# Redesigning a minibinder against a dihydroneopterin aldolase/epimerase domain

Target, a dihydroneopterin aldolase/epimerase domain-containing protein from Pseudomonadota: MKAQIELTDLDLNIAIGSYTEGDVVPDKHILDLNLSIDPALVLIDQDQMDRVFDYDPLIREIQRLAEEMHYETQERFITRIVDECVRYNEIKSVEVFLRKSPVFGSSGELGVRLEIGESDLANLRTNR

Starting minibinder, 69 residues: GSAKKYKIFRGRDEQGNTLQVLVDEDGEMYQREGQKDLTDAQKEILVEAIKKQDPELYEKYLEAKRRRQ

This is the structural model for those sequences.
Amino acid sequence: MKAQIELTDLDLNIAIGSYTEGDVVPDKHILDLNLSIDPALVLIDQDQMDRVFDYDPLIREIQRLAEEMHYETQERFITRIVDECVRYNEIKSVEVFLRKSPVFGSSGELGVRLEIGESDLANLRTNR
Amino acid sequence: GSAKKYKIFRGRDEQGNTLQVLVDEDGEMYQREGQKDLTDAQKEILVEAIKKQDPELYEKYLEAKRRRQ
């Protein structure tokens, strides 16, 4: 039995990159975030917030981090997302996909996808 | 030959419109090609974003603004 929290198509208020004349500057940066959790946090016997994983603080912090500083790379912001995720023991694995568009003329999407399995996430948490 | 570098800064106004501005390494602000003119209120949102996200570039913006006065 497997359970996930899925955040899809979050349009971030974020400043990423430095550009020169002639570069295509993206209009938007979009985040997908998938978090594996214990199915017991989904199959609950009482309709109470203390029985589930409360993801609102995590999502709120990701948006705060997006607005906190200018980032030169998508990878740096992904790293900060992962750093926040490791703070939650309920999160067993993480998949993050951050993408920008347009990247060529008026089209195209270019993103970085990072998938962190349970053992790797546990190691990041310990080495933190 | 040195191509001038620009950073992009974003904000949202009360209507939910996405606001954008380009800022060069000397602190000069430029509107993106094809973007509508920013109102004073919208520009203030972007200036606050610059101040928060890149304080050194914000200082250059203030210097450039003073030179125009």

The site consisted mostly of target loops, with one stretch running from Asp11 to His29 and another from Glu67 to His70. The binder's first strand lay across them, its Tyr6 pairing backbone to backbone with target Tyr19. Binder Gln20, Arg32 and Gln53 added contacts from the second strand, a loop and the first helix, respectively.

All structures and binding outcomes here were estimated by computation, and none was measured. Each variant was compared with the template, the best design up to that point.

## Variant 1: A3S

Binder Ala3, in the N-terminal loop, rested against target Thr20. Serine was predicted to be tolerated without benefit, so the template kept alanine. The new side chain only grazed target Thr20 and Glu21, suggesting that little depended on this contact.

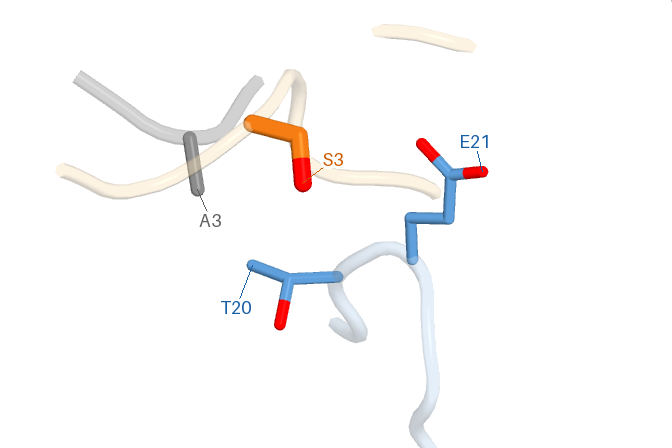
A3S beside target Thr20 and Glu21, with the old side chain gray, the new one orange and target residues blue. Throughout, dashed lines are the polar contacts of just the one model drawn; the text counts only contacts that most of the models share.

## Variant 2: Q20Y + R32A

Binder Gln20 hydrogen-bonded to the backbone of target Asp27. Binder Arg32 bonded to the target backbone at Val25 and Pro26, leaned on Val25 and formed a salt bridge with Asp27. The pair was predicted to diminish binding and was dropped. The binder could not be placed reliably. Losing the long, charged arginine was a plausible cause, though the bulky tyrosine may also have interfered.

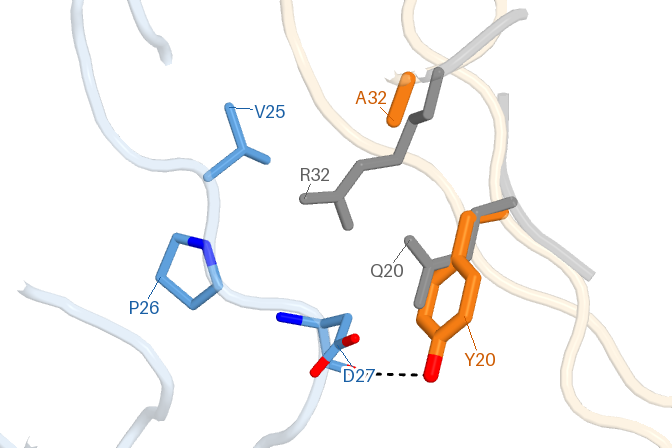
Q20Y and R32A with target Val25, Pro26 and Asp27.

## Variant 3: K4E + G11L

Binder Lys4, in the opening loop, brushed target Tyr19, Thr20 and Glu21, while Gly11 on the first strand just reached target Asn13. These changes were predicted to destabilize the complex, and the template stood. Both new residues stayed peripheral. Elsewhere the binder gained some packing but lost hydrogen bonds to the backbone of target Asp11 and Asp27, a mixed exchange that offered no clear explanation.

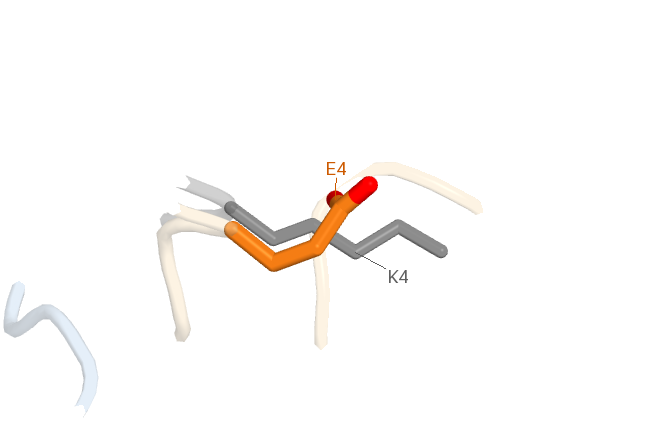
K4E, with no target residue near enough to draw.

## Variant 4: K7A + R12K

On the binder's first strand, Lys7 lay against target His70, and Arg12 held target Asp11 through a salt bridge and a hydrogen bond to its backbone. Predicted to be damaging, the combination was discarded. Its placement on the target was too uncertain to read contacts from. Alanine may have been too short to cover the histidine, or lysine a poor substitute for arginine's branched hydrogen-bonding tip.

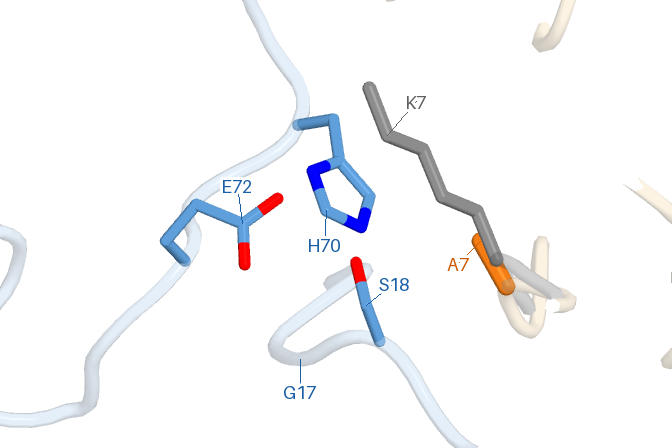
K7A near target Gly17, Ser18, His70 and Glu72.

## Variant 5: K7E + R10K

Binder Lys7 touched target His70, and Arg10, on the same strand, hydrogen-bonded to the backbone of target Ile14 and Pro26. The prediction was diminished binding, so neither change was kept. Binder Lys10 bonded instead to target His29 and the Asp27 backbone. Binder Glu7 gained a hydrogen bond to target His70 but sat near target Glu72, where repulsion may have outweighed that gain.

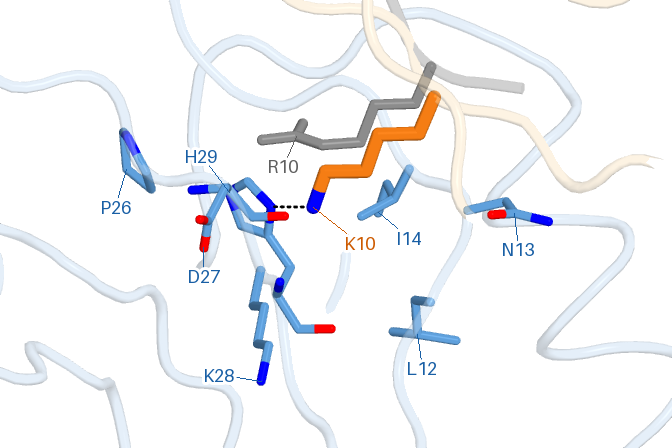
R10K among target Leu12 to Ile14 and Pro26 to His29.

## Variant 6: Y6N + R12I

Binder Tyr6 paired with the backbone of target Tyr19 and contacted Thr20, while binder Arg12 engaged target Asp11. This variant was predicted to destabilize the complex and was set aside. The binder shifted, so that its Asn6 paired with target Glu21 and its Ile8 with target Tyr19. Binder Ile12 met target Asn13. The altered strand register and the lost salt bridge could each have been costly.

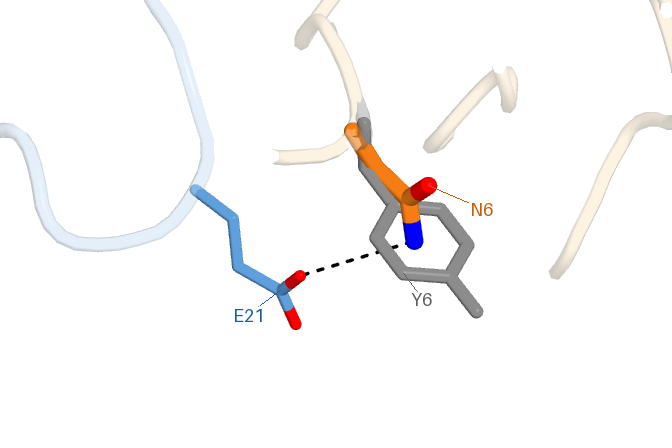
Y6N beside target Glu21, with the old binder overlaid on the new pose.

## Variant 7: R10F

Binder Arg10 donated hydrogen bonds to the target backbone at Ile14 and Pro26. Phenylalanine was predicted to boost binding, and this variant became the template. Its ring settled among target Asn13, Ile14, Asp27 and His29, and binder Leu22 now met target Val25. Some polar contacts disappeared, including the salt bridge from binder Arg32, so filling this recess with a flat, nonpolar ring apparently mattered more.

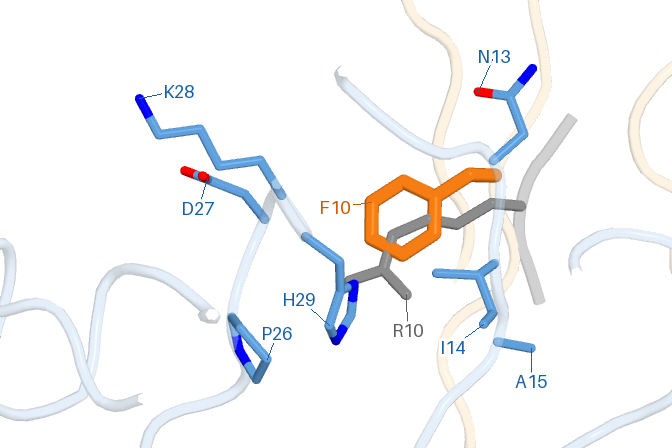
R10F among target Asn13 to Ala15 and Pro26 to His29.

## Variant 8: K7I + G11A

Binder Lys7 rested on target His70, and binder Gly11 skimmed target Asn13. Together the changes were predicted to be advantageous, and both were carried forward. The new residues kept the same partners. Binder Lys5 reached target Ser18, binder Asp54 bonded to target His70, and binder Arg32 regained its salt bridge, although the Phe10 ring left target Ile14. Both substitutions favor strand structure more than the residues they replaced, which may have steadied the binding edge.

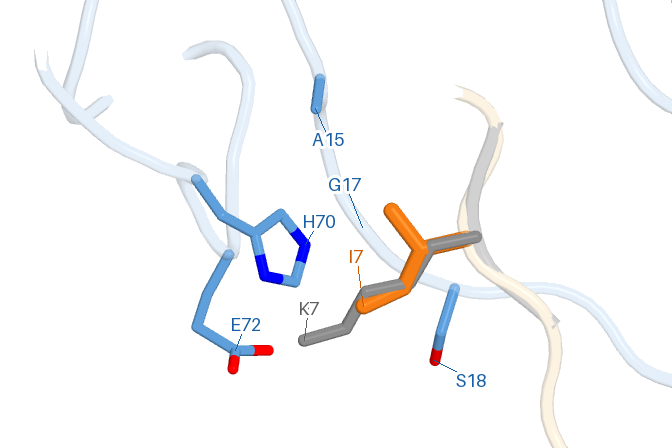
K7I with target Ala15, Gly17, Ser18, His70 and Glu72.

## Variant 9: I8L + F10R

Binder Ile8, on the first strand, touched target Val25, while binder Phe10 nestled against target Asn13, Asp27, Lys28 and His29. The pair was predicted to diminish binding, leaving the template unchanged. Leucine preserved the valine contact, and the restored arginine formed a salt bridge with target Asp11. That charge pair probably could not replace the ring's packing, consistent with variant 7.

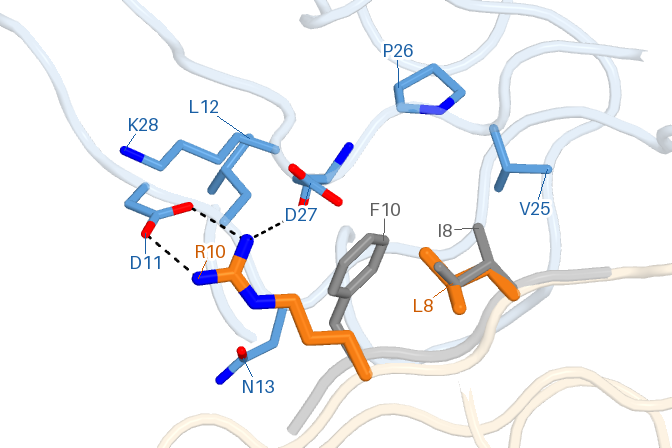
I8L and F10R with target Asp11 to Asn13 and Val25 to Lys28.

## Variant 10: R32K + K52R

Binder Arg32 engaged target Val25, Pro26 and Asp27, whereas Lys52, in the binder's first helix, scarcely reached target Glu67 and Glu68. The swaps were predicted to stabilize the complex, and both entered the template. Binder Lys32 retained the Val25 and Asp27 contacts but gave up Pro26. Binder Arg52 formed a salt bridge with target Glu67 and bonded to its backbone, and binder Ile8 spread onto target Tyr19 and Pro26. Arginine's longer reach plausibly helped, but neither change was tested alone.

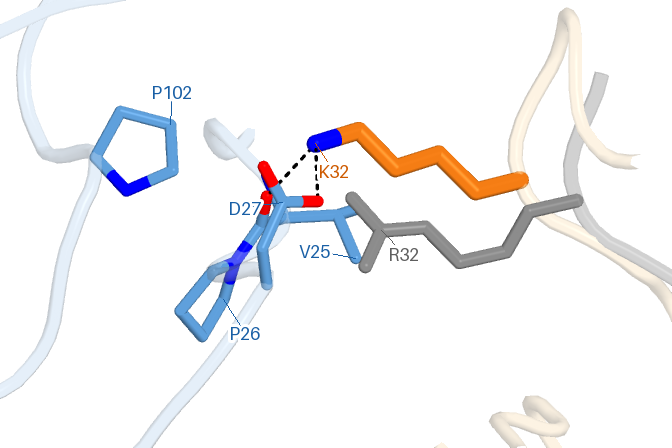
R32K near target Val25, Pro26, Asp27 and Pro102.

## Variant 11: D54E

Asp54, in the loop after the binder's first helix, now made only glancing contact with target His70. Glutamate was predicted to leave binding about the same and was not adopted. It lay against the histidine and hydrogen-bonded to it, a gain perhaps offset by the cost of ordering a more flexible side chain.

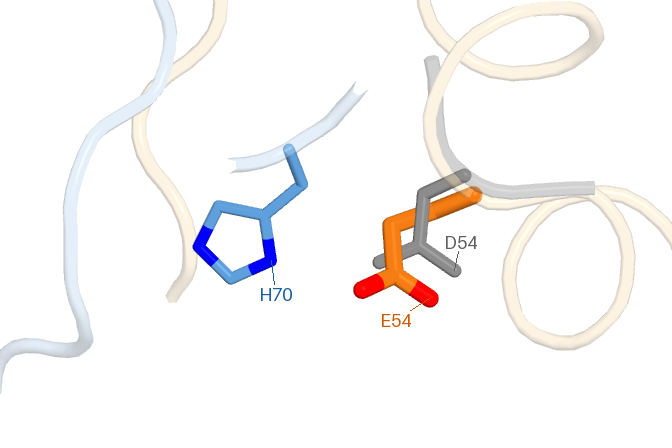
D54E beside target His70.

## Variant 12: K4L + I8R

Binder Lys4 sat at the fringe of target Tyr19 to Glu21, while binder Ile8 covered target Tyr19, Val25 and Pro26. The variant was predicted to be severely damaging and was rejected. The leucine remained peripheral. Binder Arg8 still touched target Val25 and made polar contacts with Asp27 and the Pro26 backbone, but lost the packing against Tyr19 and Pro26. Placing a charge on this hydrophobic patch seemed the likelier problem.

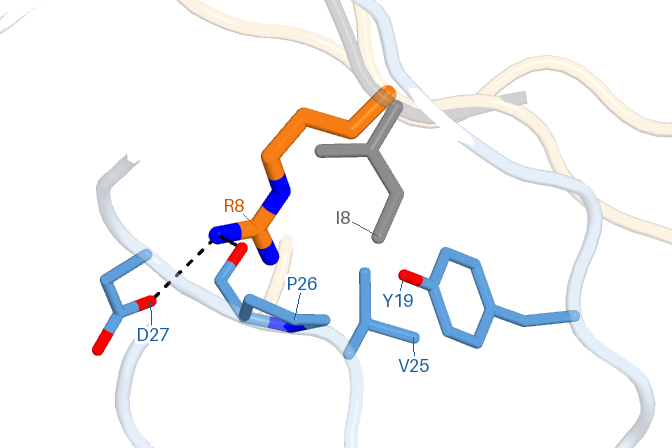
I8R with target Tyr19, Val25, Pro26 and Asp27.

## Variant 13: Y6L + F10R

Besides its backbone pairing, binder Tyr6 lay against target Tyr19, Thr20 and Val25. Binder Phe10 occupied the recess between target Asn13 and His29. Replacing both rings was predicted to diminish binding sharply, so the template retained them. Binder Leu6 kept only the backbone pairing, and binder Arg10 hydrogen-bonded to target Ile14, Pro26 and His29. Binder Ile8 and Phe9 also lost packing partners, suggesting a poorer fit along the strand.

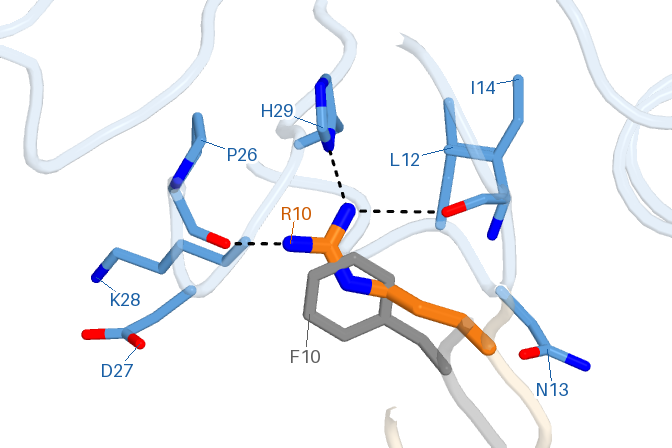
F10R among target Leu12 to Ile14 and Pro26 to His29.

## Variant 14: D54N

Binder Asp54 lightly touched target His70. Its neutral counterpart was predicted to destabilize the complex and was not kept. Asparagine made similarly faint contact, so the local picture did not explain the result. Farther away, binder Ile8 lost its packing on target Tyr19 and Pro26, hinting at an indirect effect.

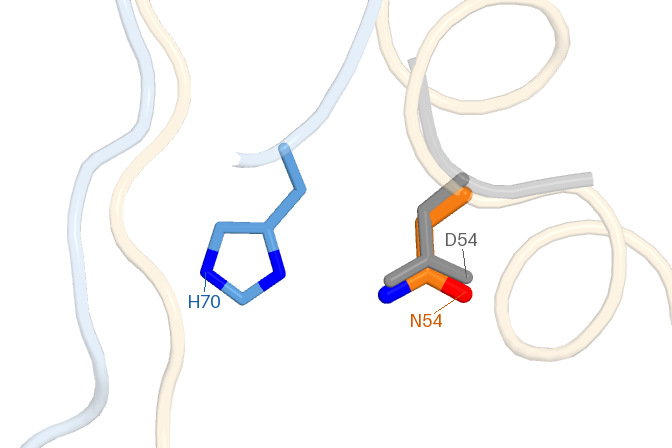
D54N beside target His70.

## Variant 15: L22S + R52S

Leu22, on the binder's second strand, contacted target Val25, and binder Arg52 held target Glu67. The serines were predicted to be highly damaging, and neither was retained. Binder Ser22 had no lasting target contact, while binder Ser52 kept the bond to the glutamate's backbone without the salt bridge. Lost hydrophobic cover, lost charge pairing or both probably accounted for the decline.

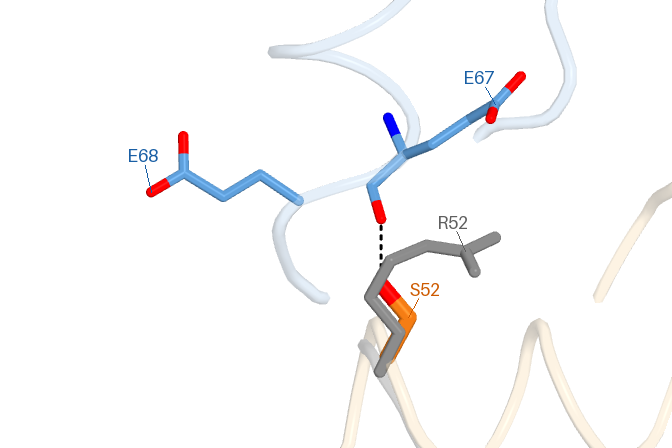
R52S with target Glu67 and Glu68.

## Variant 16: Y6W + F10I

Binder Tyr6 contacted target Tyr19, Thr20 and Val25, and binder Phe10 met target Asn13 and Asp27 to His29. This pair was predicted to destabilize the complex greatly, and the template stayed as it was. Tryptophan preserved the backbone pairing but lay on target Thr20 and Glu21, while isoleucine only skimmed the recess. Hydrophobicity without the matching shape appeared insufficient.

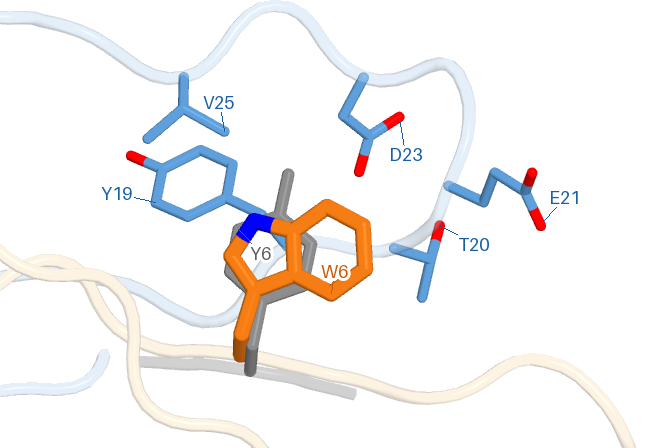
Y6W near target Tyr19, Thr20, Glu21, Asp23 and Val25.

## The resulting design and what the predictions favored

The best design was variant 10, carrying K7I + R10F + G11A + R32K + K52R. Together these changes were predicted to boost binding greatly over the start, and the interface was modelled with confidence.

Final sequence: GSAKKYIIFFARDEQGNTLQVLVDEDGEMYQKEGQKDLTDAQKEILVEAIKRQDPELYEKYLEAKRRRQ

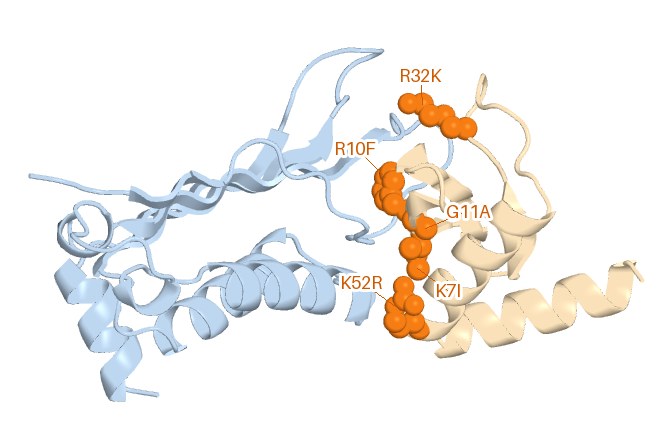
The whole final complex, with the target pale blue, the binder pale orange and side chains that differ from the start as orange spheres.

The predictions favored a largely hydrophobic binder strand paired with the backbone of target Tyr19. The clearest preference was for phenylalanine at binder position 10, between target Asn13 and His29, the only improvement traced to a single change. Paired changes also supported binder Tyr6, Ile8 and Leu22 around target Val25, and binder Ile7 against target His70.

Around this core, the favored design placed positive side chains opposite target acids, with binder Lys32 at Asp27 and binder Arg52 at Glu67. Binder Phe9 on target Ala15 and binder Gln53 along target Glu67 to His70 also formed part of the interface, but were never varied.

The predictions disfavored asparagine at binder position 54, where either acid was tolerated. Less certainly, because the changes came in pairs, they argued against a charge at binder position 8, an acid at 7, replacing Tyr6 or Arg12, and trimming 22, 32 or 52 to small side chains. Along the first strand, variants that traded close packing for new hydrogen bonds or salt bridges were repeatedly predicted to bind less well.